Scientist: The target is uL11, a protein of the large ribosomal subunit, from dog. Where does the binder sit?

Colleague: It lies across the target's strands and neighbouring helices. All the structures and outcomes here are computed, and none has been measured in an experiment.

Scientist: The target sequence is: MPPKFDPNEIKVVYLRCTGGEVGATSALAPKIGPLGLSPKKVGDDIAKATGDWKGLRITVKLTIQNRQAQIEVVPSASALIIKALKEPPRDRKKQKNIKHSGNITFDEIVNIARQMRHRSLARELSGTIKEILGTAQSVGCNVDGRHPHDIIDDINSGAVECPAS

The starting minibinder, with 66 residues and two helices, is: DEIKREISFELSSMRELTRALWEKSQPKFSSDDSSPEEKKIAETLIFILDEIEDHLELAQEHLDAL

Predicted starting complex, target first:
């Protein structure tokens, strides 16, 4: 395909993948081939860049300039919570019904919320914290030994005070 | 079990819609016609759709465990 764009122009592409795995070339080629990149090389680079997230469904951001791609991992809230539980890597293709029954501290929830702040539509950090608690409930873990919904209720009532930033 | 199949169908349908919106948002990052504000909105949509997809996956996993 002939290039129709200035190679010096910055292009951004988002991809979902499983960490540490080389994605299917056929899925990658339509998104990056027209931008002058080798799907095989990019797929190998993604697998290398996502090694810390092995077995987790994650999003990567490709920033493409001068026929080179920079790869940034954009972990979801569930991925951050699961990694904080320090569970063994799981292969979703092999282990479908994995339960997460661990415990995470409220401080860790707040730290995850800070990491996710720029990706949240909430007006305040407390809103982002509630989003992360909702994800913790879906993951099935406790927060400070409590059900995450109970902590959400306490934040809404004012019984739990969240940091401003 | 008929109820489980119906719920699973609805989850699958919602995941298809989420994926379609995700793919529709991608071209705006590379288009010269997109303003900086439009590109920010598209990026925010990608992040939100990622979170929705994860919740849908978790919901399916919970359903499968019943």
């Amino acid at each position: 395909m002939p290039p129709k764009f200035d190679p010096n122009e910055i292009k951004v592409v988002y991809l979902r993948c499983t960490g540490g795995e080389v994605g299917a070339t056929s899925a990658l080629a339509p998104k990056i081939g027209p931008l002058g990149l080798s799907p095989k090389k990019v797929g190998d680079d993604i697998a290398k860049a996502t090694g810390d997230w092995k077995g987790l469904r994650i999003t990567v951001k490709l920033t493409i300039q001068n026929r080179q791609a920079q790869i940034e991992v954009v972990p979801s809230a569930s991925a951050l919570i699961i990694k904080a539980l320090k569970e063994p890597p799981r292969d979703r293709k092999k282990q479908k019904n994995i339960k997460h029954s661990g415990n995470i501290t409220f401080d860790e929830i707040v730290n995850i919320a800070r990491q996710m702040r720029h990706r949240s539509l909430a007006r305040e950090l407390s809103g982002t914290i509630k989003e992360i608690l909702g994800t913790a409930q879906s993951v099935g873990c406790n927060v400070d030994g409590r059900h995450p919904h109970d902590i959400i209720d306490d934040i809404n009532s004012g019984a739990v005070e969240c940091p401003a930033s | 079990d008929e109820i489980k199949r119906e719920i699973s169908f609805e989850l699958s349908s919602m995941r298809e819609l989420t994926r379609a919106l995700w793919e529709k948002s991608q071209p705006k990052f590379s288009s010269d016609d997109s303003s900086p504000e439009e590109k920010k909105i598209a990026e925010t949509l990608i992040f939100i759709l990622d979170e929705i997809e994860d919740h849908l996956e978790l919901a399916q996993e919970h359903l499968d465990a019943l």

Each mutant is built on the best design so far, the incumbent, and compared with it. What do Q26->Y and S30->Q do in the binder's first helix?

Colleague: Q26 rests against target Y14 and hydrogen-bonds to its backbone, while S30's backbone bonds to target K11. The pair is predicted to be neutral, so the starting design stays. Y26 keeps the glutamine's contacts and Q30 bonds to target V12's backbone, but the binder shifts and its W22 leaves target Y14 and L15.

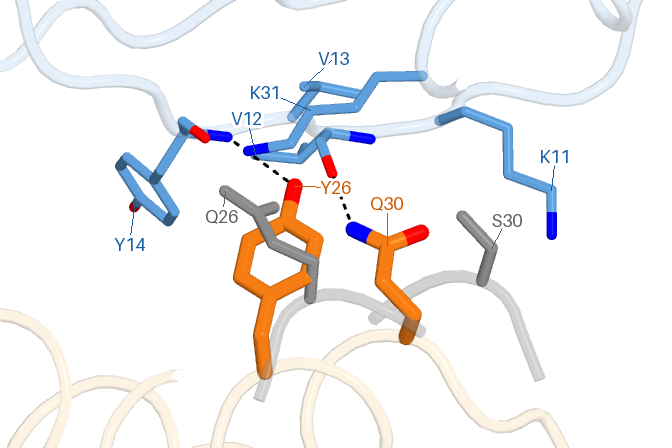
Q26->Y and S30->Q near target K11, V12 and Y14, with old side chains gray, new ones orange and target residues blue. These views use one predicted model apiece and draw its polar contacts as dashes; the text follows the consensus of the predictions, so the two can differ.

Scientist: And Q26->S with E61->R?

Colleague: Q26 has its hold on target Y14, and E61, in the second helix, grazes target N97 and I98. Predicted binding is essentially unchanged. Both new residues make only glancing contact, though binder E53 gains a salt bridge to target R16. The glutamine seems dispensable.

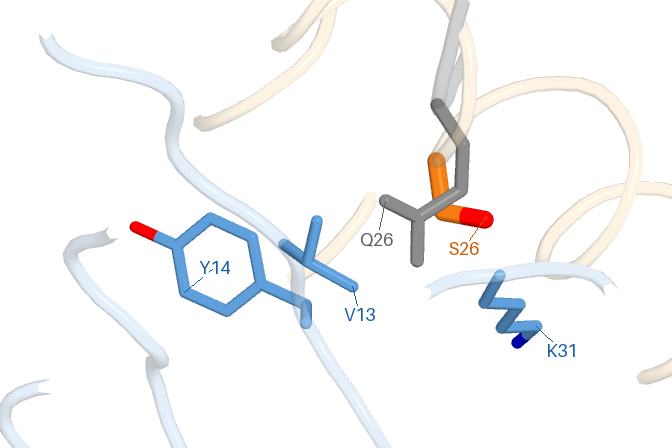
Q26->S beside target V13, Y14 and K31.

Scientist: What about F47->W and E51->L?

Colleague: In the second helix, F47 lies against target Y14, V74 and R119, and E51 contacts target S76 and bonds to A77's backbone. The substitutions are predicted to be harmless, without displacing the incumbent. The binder shifts, W47 keeps the old partners and adds target T59, and L51 hardly reaches the target. Extra aromatic packing may offset the lost bond.

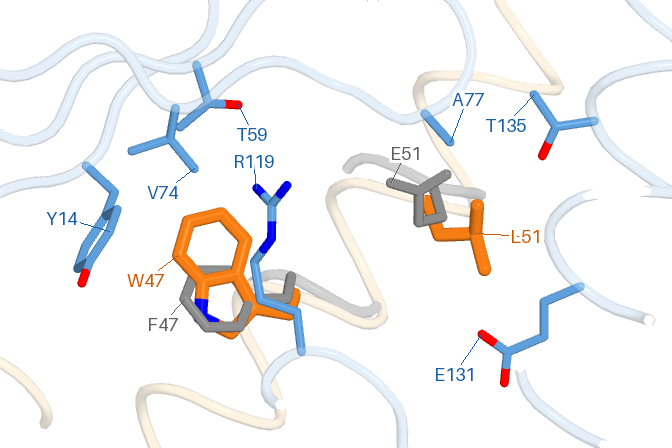
F47->W and E51->L among target Y14, T59, V74, A77 and R119.

Scientist: How do D50->Y and E53->Q fare?

Colleague: D50 forms a salt bridge with target R16 and a hydrogen bond with target T59, while E53 only brushes R16. This is a predicted loss. The mutant cannot be placed reliably, but removing two negative charges beside an arginine is a plausible cause.

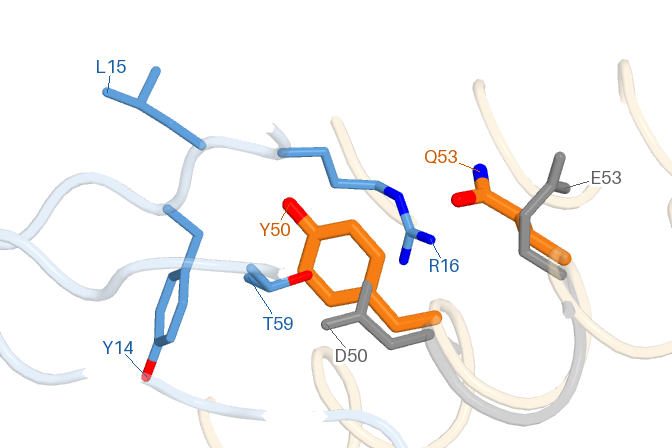
D50->Y and E53->Q near target R16 and T59.

Scientist: What happens with Q26->A and S30->L?

Colleague: The old residues hydrogen-bond to target Y14 and K11, respectively. Predicted binding is far weaker, with no dependable structure to inspect. Since a small serine is tolerated at 26, the greasy leucine at 30 is a suspect, though neither substitution appears alone.

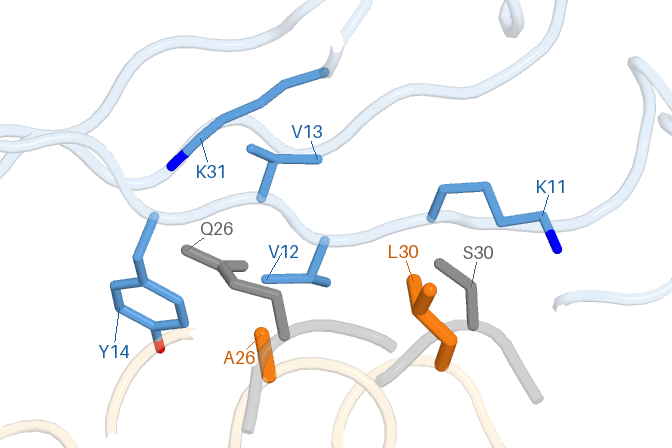
Q26->A and S30->L beside target K11, V13 and Y14.

Scientist: And H55->Q with E61->Q?

Colleague: H55 leans on target T135 and hydrogen-bonds to it and S138, while E61 is peripheral. The predicted effect is neutral, and the incumbent stays. Q55 preserves those bonds, suggesting that an amide can stand in for histidine's polar ring. Q61 bonds to target K99, but binder L58 loses target V139.

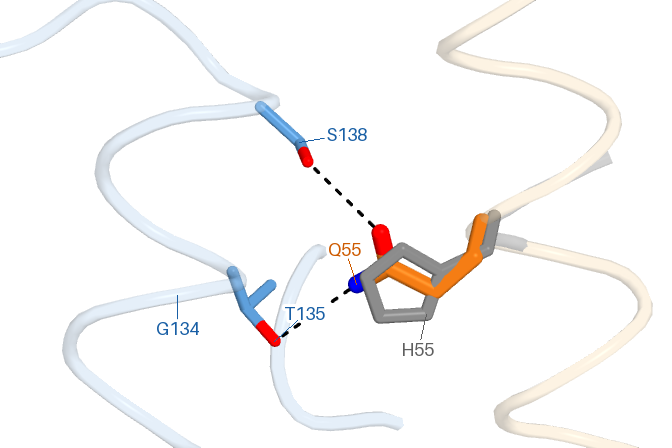
H55->Q beside target G134, T135 and S138.

Scientist: What of Q26->E and S30->A?

Colleague: Again, Q26 starts on target Y14 and S30 on target K11. This is a predicted gain, and the mutant becomes the incumbent. E26 keeps the Y14 contacts and takes over the salt bridge to target K31 from binder E23. A30 keeps the backbone bond, and binder D50 and E53 engage target R16 more fully. Glutamate may help by combining glutamine's shape with a charge suited to lysine, but the credit belongs to the pair.

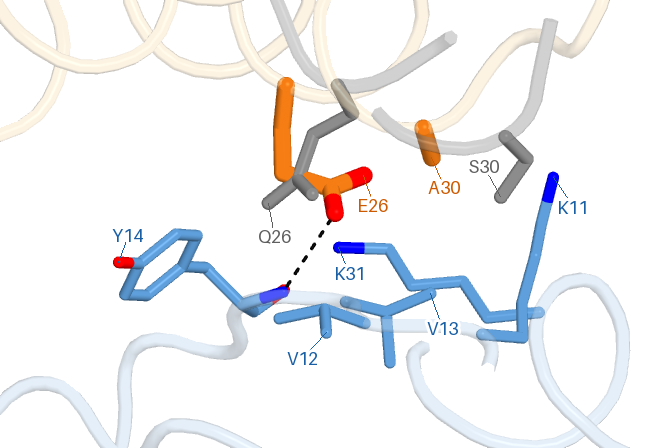
Q26->E and S30->A near target K11, Y14 and K31.

Scientist: From there, what do E26->S and F29->V do?

Colleague: E26 links target Y14 and K31, and F29 covers target V12 and Y14. Predicted binding holds about level, so E26 and F29 stay. V29 reaches the same partners, while S26 loses contact. Binder E23 resumes its bridge to K31, which may compensate.

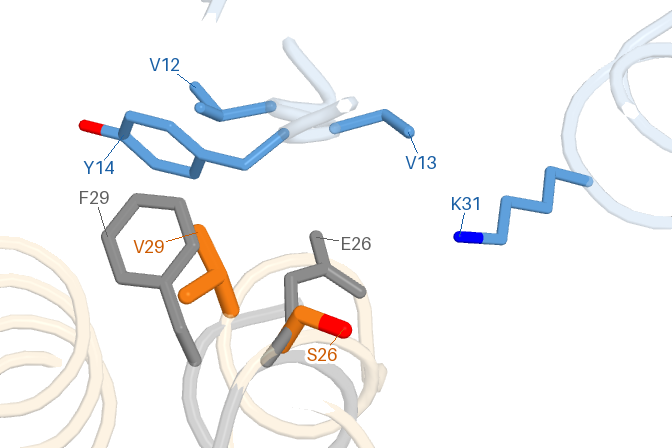
E26->S and F29->V beside target V12, Y14 and K31.

Scientist: How about I46->Y with D50->Y?

Colleague: I46 touches target Y14, and D50 holds target R16 and T59. The result is a much poorer predicted binder, with no trustworthy placement. Both mutants containing Y50 suffer, which suggests that this spot prefers a small acid, although Y46 could add crowding.

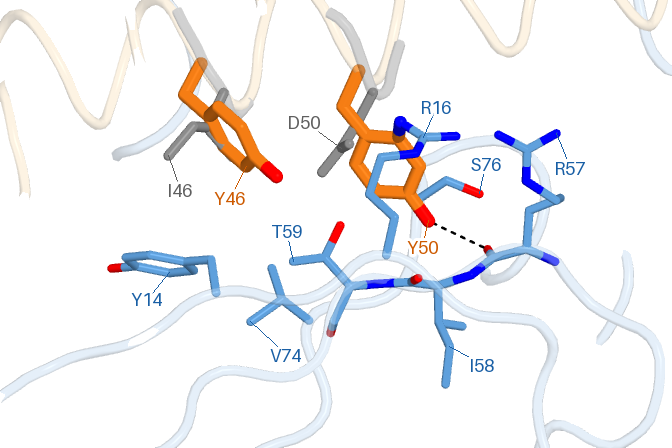
I46->Y and D50->Y among target Y14, R16 and T59.

Scientist: And W22->K with S31->D?

Colleague: W22 spreads over target Y14, L15 and R16, while S31, in the binder's loop, skims target K11. The pair is predicted to be harmful. Neither new residue keeps a stable contact, the binder moves, and its E26 loses Y14 and the bridge to K31. Lysine probably replaces a broad ring poorly, especially near positive R16.

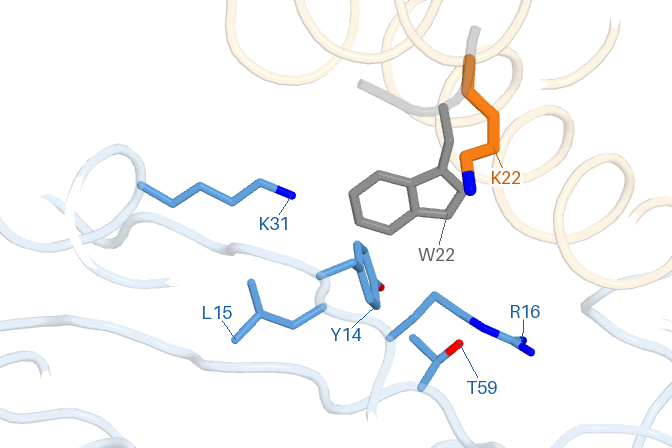
W22->K beside target Y14, L15 and R16.

Scientist: What comes of E26->V and H62->M?

Colleague: E26 engages target Y14 and K31, and H62, near the binder's end, bonds to target S138's backbone. The predicted loss is large, and the bound arrangement is uncertain. Both substitutions remove polar groups used at the interface, but losing E26 is tolerated in the serine mutant, so valine's branched shape or the loss of H62 may matter more.

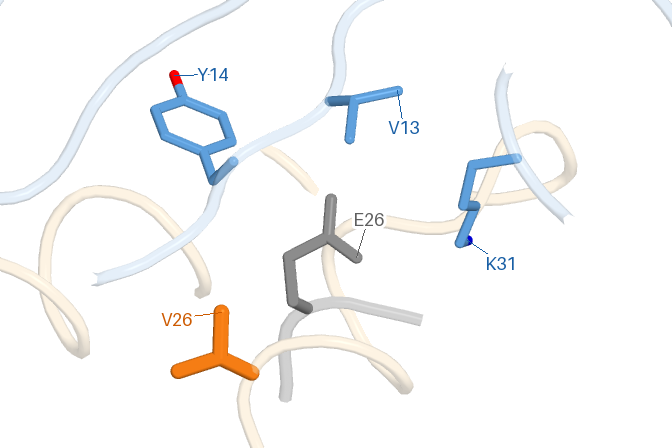
E26->V near target V13, Y14 and K31.

Scientist: And E26->R with E53->D?

Colleague: E26 pairs with target K31, and E53 with target R16. These substitutions are predicted to be strongly deleterious, leaving no reliable contacts to read. Arginine may repel K31, and the shorter aspartate may struggle to reach R16.

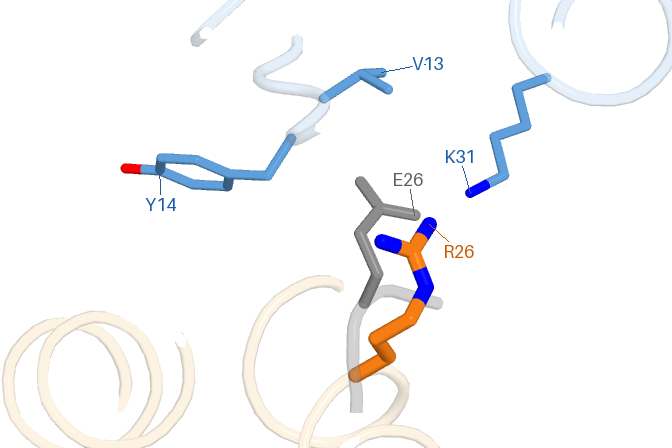
E26->R near target V13, Y14 and K31.

Scientist: What do F47->E and I48->Y do?

Colleague: F47 nestles among target Y14, V74 and R119, and I48 meets target L121. Predicted binding is much weaker, and the binder's position is unresolved. Tryptophan's acceptance at 47 suggests that this patch wants a ring more than a charge, though the bulk of Y48 could also contribute.

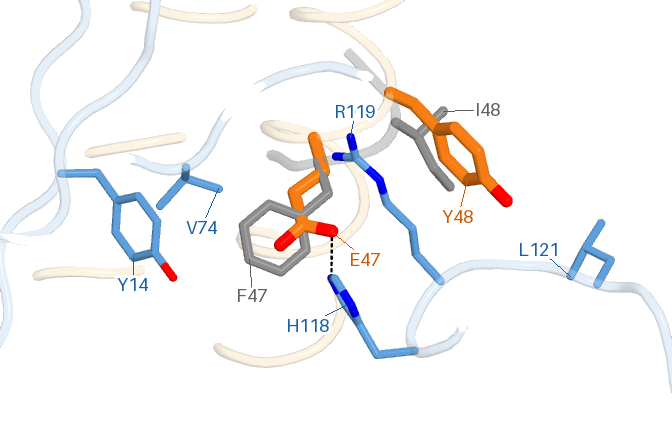
F47->E and I48->Y among target Y14, V74, R119 and L121.

Scientist: How do E51->F and E61->D compare?

Colleague: E51 touches target S76 and bonds to A77's backbone, and in this incumbent E61 forms salt bridges with target R90 and R92. The mutant is a poorer predicted binder. F51 lies against target E131, D61 disengages, and binder F47 loses target V74. Since the leucine mutant gives up the A77 bond without a net cost, the ring's bulk or the shorter acid at 61 may be responsible.

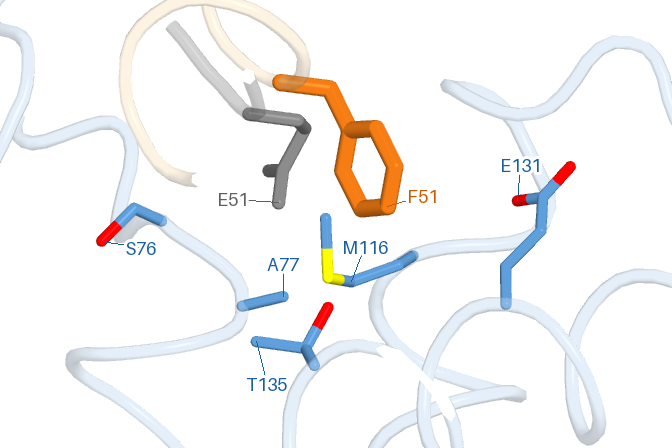
E51->F beside target S76, A77 and E131.

Scientist: What about E16->K and T44->S?

Colleague: E16, in the first helix, has no lasting target contact, and T44, in the second, just grazes target L121. The pair is predicted to be beneficial and is carried forward. Neither new residue holds the target. Binder E53 gains a salt bridge to target R57, but direct contacts at the substituted positions do not explain the improvement.

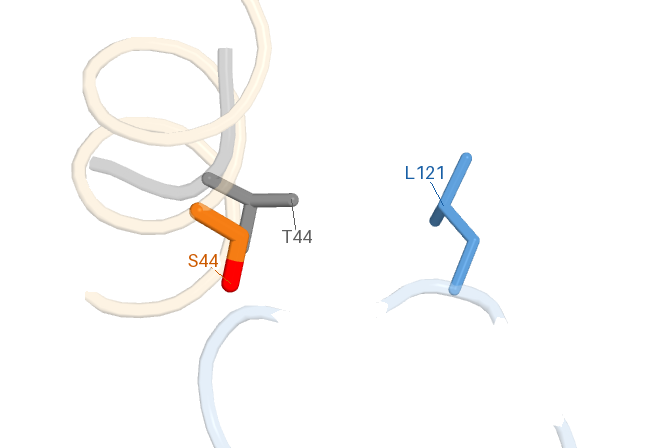
T44->S near target L121.

Scientist: And I3->R with F9->A?

Colleague: Both sit early in the first helix, without a persistent target partner. There is a slight predicted gain, making this the incumbent. R3 and A9 also stay off the target, and binder I48 loses target L121, so the contacts offer no explanation.

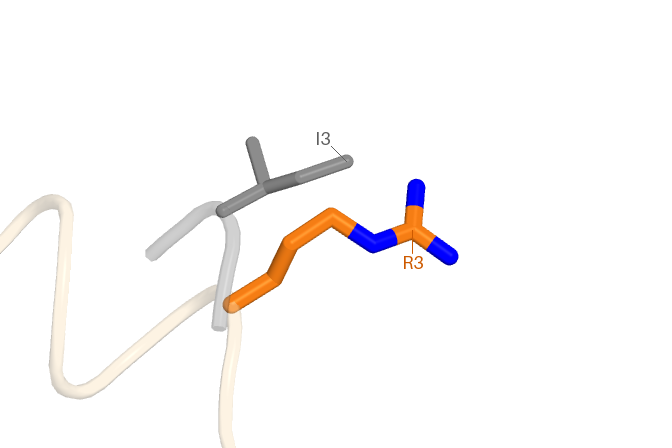
I3->R, with no target residue close enough to be drawn.

Scientist: What happens with R19->W and A30->Q?

Colleague: R19 sits near the like charge of target R57, and A30 now lightly touches target V12 and V13. This brings a large predicted loss. W19 settles on target R16 and Q30 on target V13 and K31, while packing is lost between binder W22 and target Y14, and between binder D50 and R16. Q30 is tolerated in an earlier mutant, so W19 may be disturbing its neighbours, though the backgrounds differ.

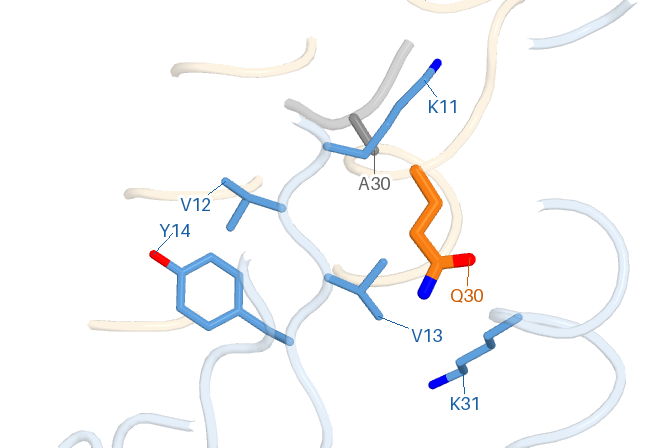
A30->Q beside target V12, V13 and K31.

Scientist: Which design comes out best overall?

Colleague: The one carrying Q26->E, S30->A, E16->K, T44->S, I3->R and F9->A. It is a far better predicted binder than the start, with moderate confidence in its modelled interface. Its sequence is: DERKREISAELSSMRKLTRALWEKSEPKFASDDSSPEEKKIAESLIFILDEIEDHLELAQEHLDAL

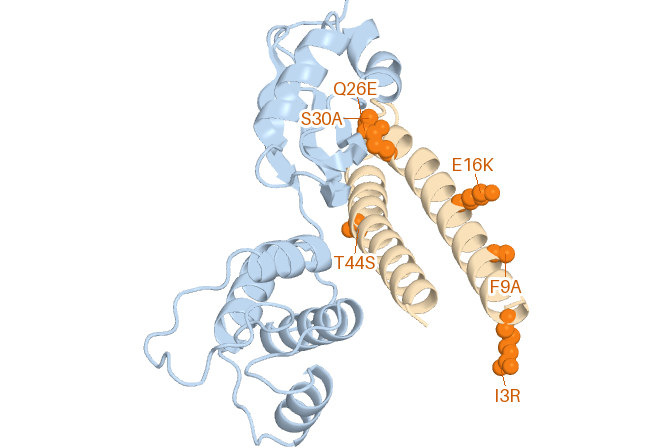
The final complex, with the target pale blue, the binder pale orange and side chains that differ from the start as orange spheres.

Scientist: So what does this target want from a binder?

Colleague: The predictions favor hydrophobic packing around target Y14, supplied by binder W22, F29, I46 and F47, with valine tolerated at 29 and tryptophan at 47. They favor acids at binder 50, 53 and 54 around target R16. Glutamate at binder 26 suits target Y14 and K31, though it is replaceable, and the best design pairs it with a small alanine at 30. Along the target helix bearing T135, S138 and V139, that design keeps hydrogen-bonding groups at binder 55 and 62, with L58 between them.

The predictions disfavor mutants that put charges in place of the rings at binder 22 or 47, tyrosine at 50, valine or arginine at 26, leucine at 30, or large rings at 19 or 51. Each substitution comes with a partner, so these preferences for single positions remain inferences.